Researcher: A tyrosine sits on a strand of 7,8-dihydroneopterin aldolase from Nitriliruptoria, with arginines nearby, and that patch is the site for our nanobody.

The target sequence is: MGAGDRIELVGLRAYGRHGVQPEEHTRGQPFVVDVTLSVDLRGAGASDALRDTVDYGALADRVRAAITDTRFDLIEALAEHVAGLALDEPRVEEASVRVAKPHAPVPADVGEVAVSVTRSRESAS

The starting nanobody is: EVQLVESGGGLVQAGGSLRLSCVASGIITDDNNLAWYRQPPGNERDWVATIWQDLTFYADSVKGRFTVSRDNAKNTLYLQMNSLEPEDTATYYCWDDNRKIWGQGTLVTVSS

Here is the predicted structure of the unmutated complex.
């Protein structure tokens, strides 16, 4: 079977203070977050019932709040935290999270700095 | 060299409104990360609001009372301040994060 069913939250933008530089803590910056949820959508597609799918509106709000209300030195840690929020949804088998700093204060001329993580519910072998 | 010039400050009674302007001598676009900060007398400079692309962000202390906007054709950033309180008294600065420059500031005094 190829790629599984997915729900995607793309381009979630919020203001945060993540980073190691002093100006990142005091001035903050915009962050862009993408979340891809691996979820079996066949049940919801057949039933047309909200209870059979993920409340992606509520999840999006929690991700937005995480960007705004937490503070990490590394965006790897923010990505890990967001992946945890996604996996708290019972139907989510796997979450891929990308966290980007479109205005990262780096010495090189880059368009953005981003990290991506993928985490699964893991059957705990 | 690009400069930022704030204006519109002044004395206003509590409950009043002011609109601040910040004119850039260079081009601004939606990709610019532009912000307002304020420095109350004897205190550090605090973040107030940011505009980037179509998104606006506000400090909790001003949310619902202040509105940041921009007019790219005029290279101008605005801050509409409503329901002003004495605690809003400060020198207000605009900041261009892309160019790492501050304006000179404009003083806002809110009397009780």

Modeller: All structures here are computed, and each mutation's effect is inferred from the predicted interface, with nothing measured. Numbering runs sequentially along each chain, without an antibody scheme. Each mutant is compared with the parent sequence, the best design so far. The starting nanobody cannot be placed reliably on the target, so its contacts are unknown.

Researcher: What does D97N in CDR3 do?

Modeller: It is predicted to be damaging. The mutant has no reliable placement either. Asparagine keeps aspartate's shape but drops its charge, so the charge may matter.

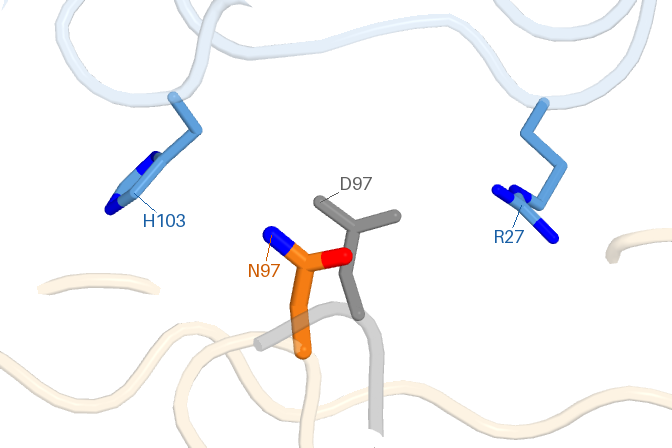
D97N near target R27 and H103, with the old side chain gray, the new one orange and target residues blue. These views use one predicted model apiece and draw its polar contacts as dashes; the text goes by what most predictions agree on, which may be fewer bonds.

Researcher: And F57I in CDR2?

Modeller: That is predicted to be tolerated, with about the same result as the parent. Trading one hydrophobic side chain for another leaves the placement uncertain, and we keep F57.

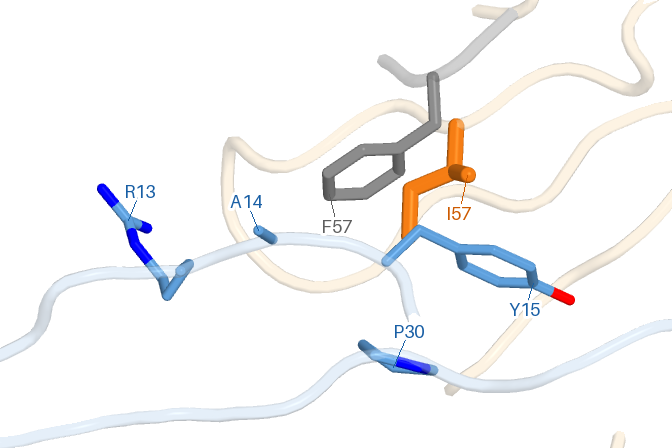
F57I with target R13, A14, Y15 and P30.

Researcher: What about D31L in CDR1 together with N98S in CDR3?

Modeller: The pair gives a predicted loss. There are no dependable contacts before or after to explain it, and the two mutations cannot be judged separately.

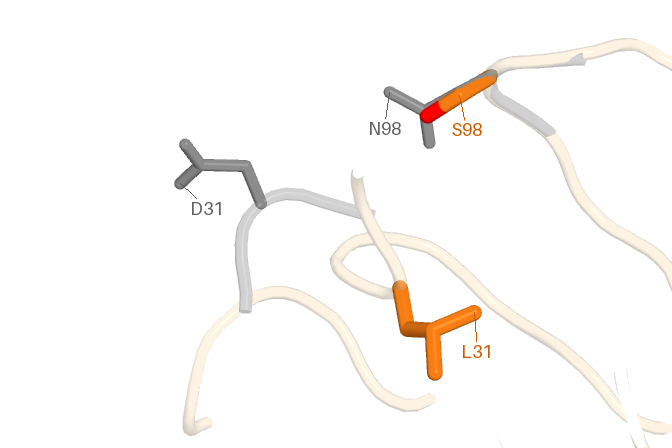
D31L and N98S, with the old binder laid onto the new pose and no target residue close enough to draw.

Researcher: How does F57H compare?

Modeller: It is predicted to be advantageous and becomes the parent sequence. The nanobody now has a credible placement, with H57 resting against target Y15 and hydrogen bonding to the backbone of target R27. Histidine offers a ring with polar atoms, which probably suits this spot better than the purely hydrophobic phenylalanine or isoleucine.

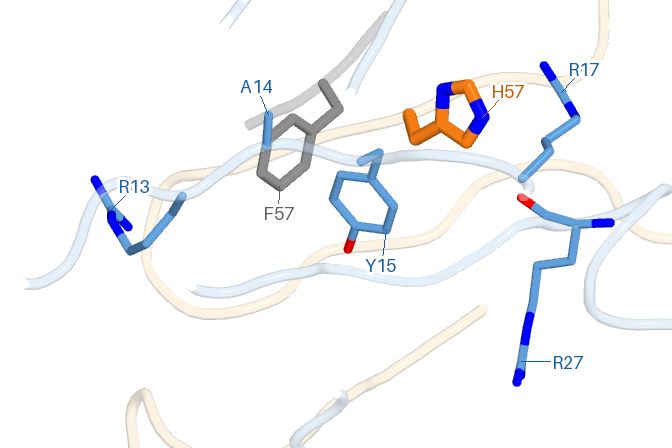
F57H with target R13, A14, Y15, R17 and R27.

Researcher: What does W52 touch, and what happens with W52G?

Modeller: This CDR2 tryptophan lies against target R13, P30, V32, P102 and H103. It hydrogen bonds to H103 and makes a backbone hydrogen bond with Y15. The mutant is a far poorer predicted binder and loses its defined placement. Glycine removes the broad ring that likely anchors the loop, and may loosen the backbone too.

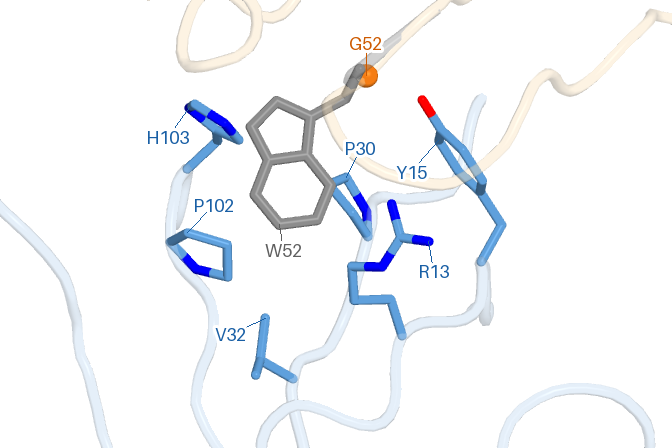
W52G laid onto the earlier design's pose, with target R13, Y15, P30, V32, P102 and H103.

Researcher: What about D97I?

Modeller: In this parent, D97 forms a salt bridge with target R27. Isoleucine is predicted to be damaging, and the placement becomes unreliable. A hydrocarbon side chain cannot pair with arginine's positive charge, which is the likely cost.

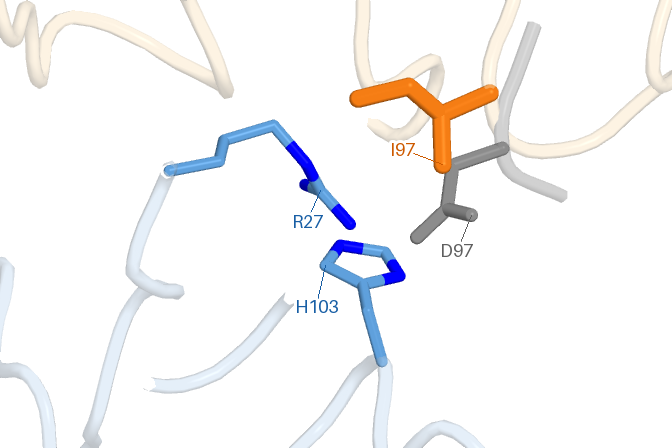
D97I with target R27 and H103.

Researcher: And T56I in CDR2?

Modeller: T56 only grazes target Y15. The mutant is a poorer predicted binder. I56 makes no consistent contact with the target, and target R27 loses its salt bridge to binder D97 while gaining a hydrogen bond from binder Y37. This suggests a shifted interface, though the contacts do not show why it shifts.

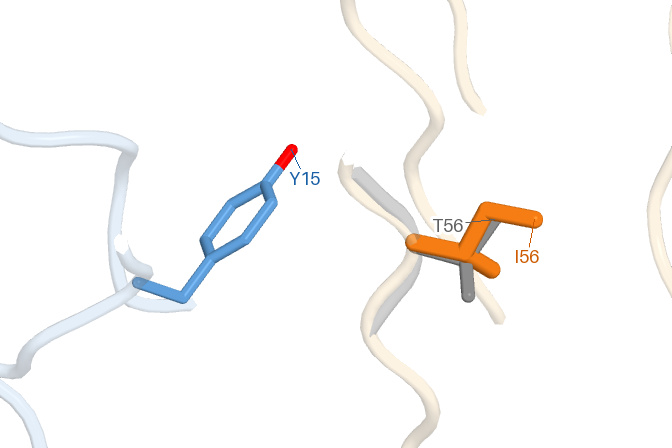
T56I with target Y15.

Researcher: How does D97Q fare in place of the aspartate paired with target R27?

Modeller: It brings a large predicted loss, with no trustworthy placement. Glutamine can hydrogen bond, but it is neutral and longer. Taken with asparagine and isoleucine, this suggests that the position needs a negative charge and that polarity alone is insufficient.

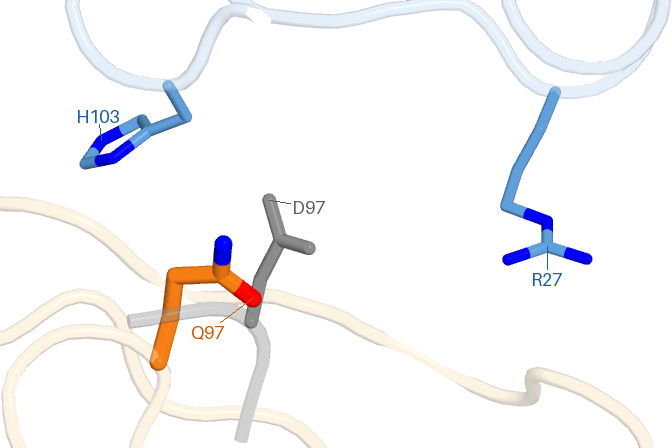
D97Q with target R27 and H103.

Researcher: What if D54Y and H57R come together in CDR2?

Modeller: D54 forms a salt bridge with target R13, while H57 touches target Y15 and the R27 backbone. The combination is predicted to be severely damaging, and the nanobody no longer settles in a dependable position. One mutation removes an acid from R13, and the other brings positive charge toward target R17 and R27. Either or both could be responsible.

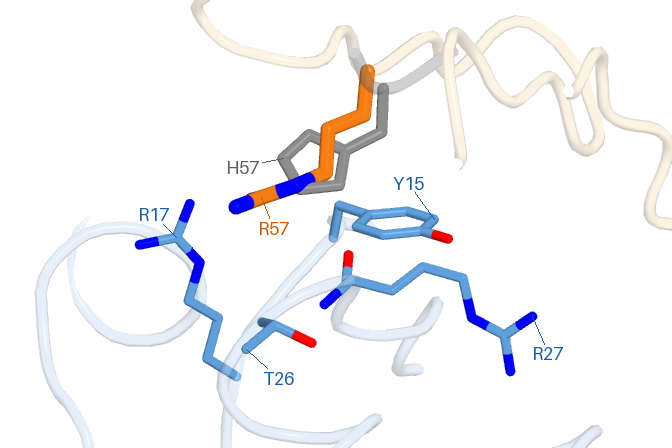
H57R with target Y15, R17, T26 and R27.

Researcher: What does N33L do in CDR1?

Modeller: N33 sits against target H103. Leucine gives a large predicted gain and joins H57 in the parent sequence. L33 touches both P30 and H103 of the target, and new backbone hydrogen bonds link binder D31 to H103 and binder L55 to Y15. A nonpolar side chain probably fits the proline ring better, helping both loops sit closely.

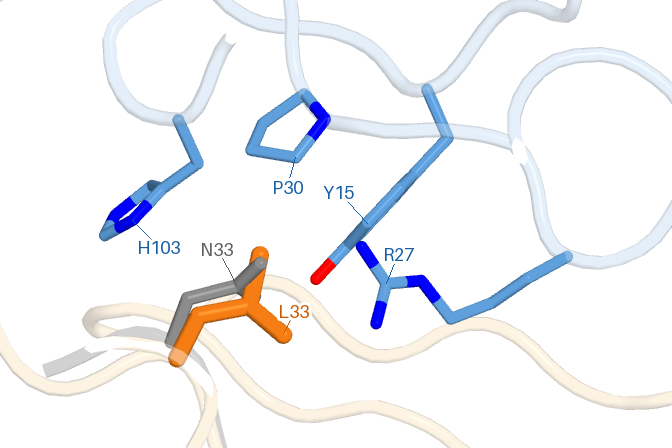
N33L with target Y15, R27, P30 and H103.

Researcher: And Q53E in CDR2 combined with D97L?

Modeller: Q53 hydrogen bonds to target R13, and D97 has its salt bridge with R27. This mutant is a much poorer predicted binder. E53 forms a salt bridge with R13, but L97 leaves R27 for H103, and the backbone hydrogen bonds from binder D31 to H103 and binder W52 to Y15 disappear. Losing the acid at 97 fits the earlier results, although Q53E is not tested alone and may contribute.

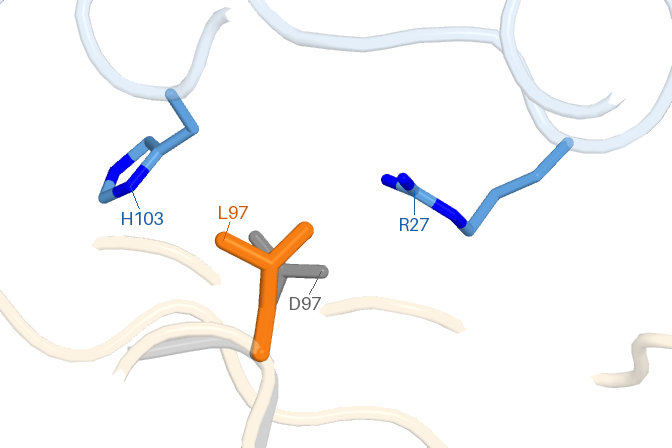
D97L with target R27 and H103.

Researcher: What about L33H, replacing the leucine against target P30 and H103?

Modeller: The predicted loss is large. H33 keeps contact with H103 and hydrogen bonds to Y15, but leaves P30. Binder T50 gains a hydrogen bond to Y15 and contact with R27, while binder D31, W52 and L55 lose their backbone hydrogen bonds to the target. Like asparagine, histidine seems to fit this spot less well than leucine, and the new polar contacts do not compensate.

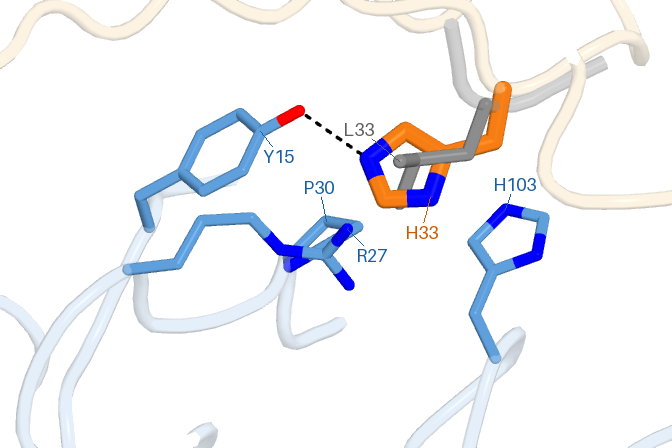
L33H with target Y15, R27, P30 and H103.

Researcher: How about L33N with H57Y?

Modeller: L33 touches target P30 and H103, and H57 now just rests against Y15. Together the mutations are predicted to be highly damaging, leaving the placement uncertain. Returning to asparagine undoes a large predicted gain and plausibly explains much of this, so tyrosine's own effect remains unclear.

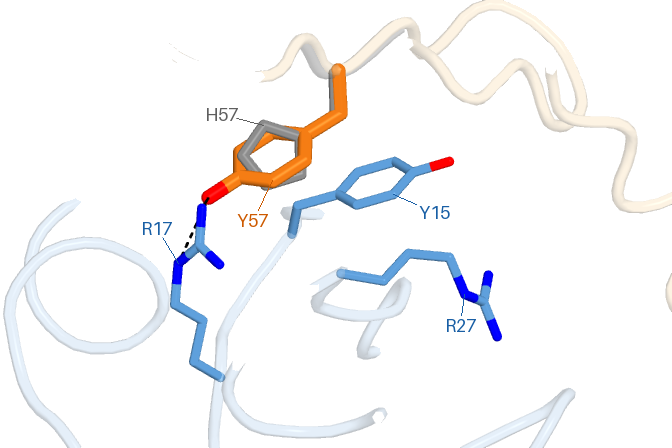
H57Y with target Y15, R17 and R27.

Researcher: What happens with D31E?

Modeller: D31 makes a backbone hydrogen bond with target H103. Glutamate is predicted to be tolerated, with no real change, and the parent keeps D31. E31 only brushes H103, so that hydrogen bond seems dispensable, at least when the charge is retained.

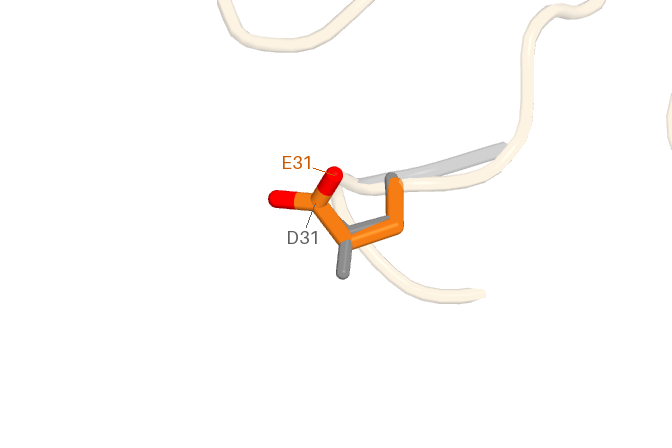
D31E, with no target residue close enough to draw.

Researcher: And L55I in CDR2?

Modeller: L55 lies along target R13, A14 and Y15 and makes a backbone hydrogen bond with Y15. The swap is predicted to be very damaging. I55 still touches R13 and Y15 but loses A14, and neither it nor binder W52 keeps its backbone hydrogen bond to Y15. Isoleucine branches closer to the main chain, which may stop the loop from lying snugly along the target strand.

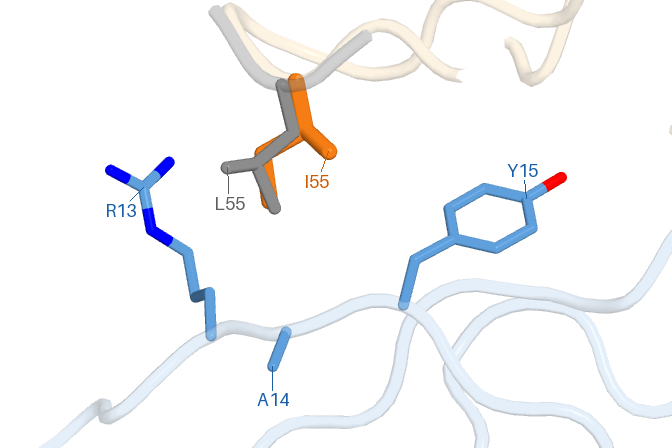
L55I with target R13, A14 and Y15.

Researcher: What does T56I do in this parent, with L33 present?

Modeller: T56 still has only a glancing contact with target Y15. Once again the mutant is a poorer predicted binder. I56 has no lasting target contact. Binder T50 gains a hydrogen bond to Y15, but W52 and L55 lose their backbone bonds to it, and L55 no longer rests against it. With a predicted loss in both backgrounds, I infer that threonine helps position the loop.

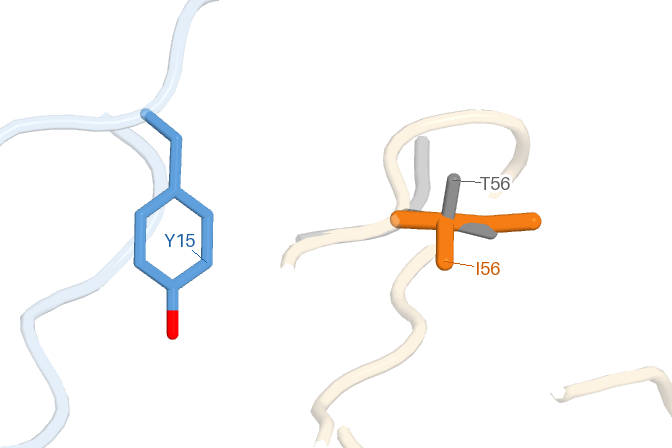
T56I with target Y15.

Researcher: What about T29D in CDR1 together with H57D?

Modeller: T29 has no consistent target contact, and H57 leans on target Y15. The pair is predicted to be advantageous, and both mutations enter the parent sequence. D57 keeps the Y15 contact and adds a salt bridge with target R17, while D29 makes no consistent contact. The salt bridge is an appealing explanation, but neither mutation is tested alone, and the added charge at 29 could also help.

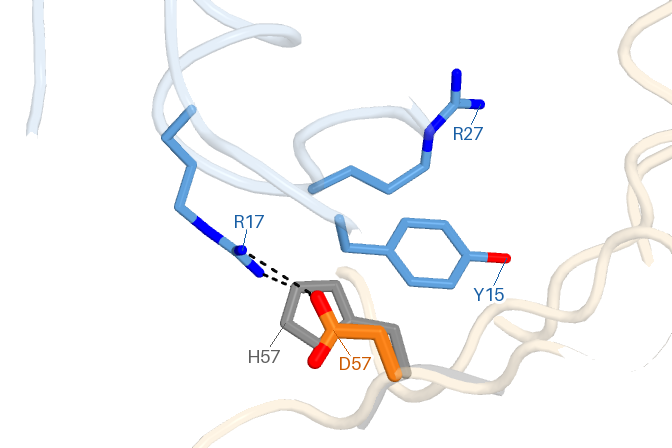
H57D with target Y15, R17 and R27.

Researcher: Which design is best overall?

Modeller: It is the one carrying T29D, N33L and F57D, the last reached by way of histidine. It is a far better predicted binder than the start, with a confidently modelled interface.

Its sequence is: EVQLVESGGGLVQAGGSLRLSCVASGIIDDDNLLAWYRQPPGNERDWVATIWQDLTDYADSVKGRFTVSRDNAKNTLYLQMNSLEPEDTATYYCWDDNRKIWGQGTLVTVSS

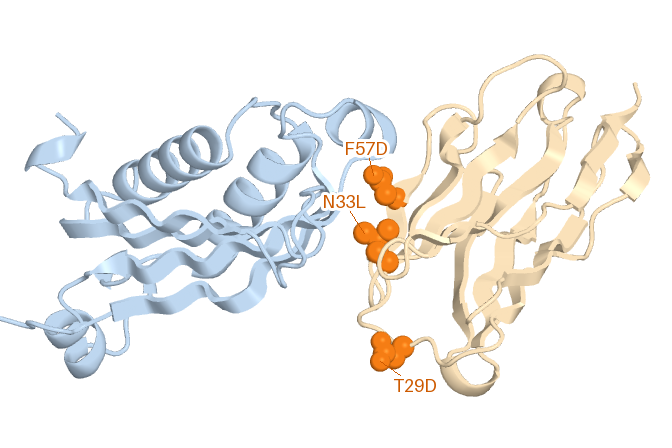
The whole final complex, with the target pale blue, the binder pale orange and side chains that differ from the start as orange spheres.

Researcher: So what does this target want from a binder?

Modeller: The predictions favor a closely fitted nonpolar core with acids around it. Binder W52 supplies a large aromatic ring against target R13, P30, V32, P102 and H103. Leucine at 33 covers P30 and H103, and leucine at 55 follows the strand from R13 to Y15, where W52 and L55 make backbone hydrogen bonds.

Around that core, binder D54 pairs with target R13, D57 with R17 and D97 with R27. The case for an acid is strongest at 97, since the changes to aspartate at 57 and away from it at 54 come only in double mutants. Binder Q53 also hydrogen bonds to R13, T50 rests against Y15, and framework W47 lies against R27. Position 31 accepts either acid.

The predictions argue against removing the ring at 52, neutralizing 97, putting asparagine or histidine at 33, or placing isoleucine at 55 or 56. They give little reason to add a polar contact if it costs the backbone hydrogen bonds to target Y15.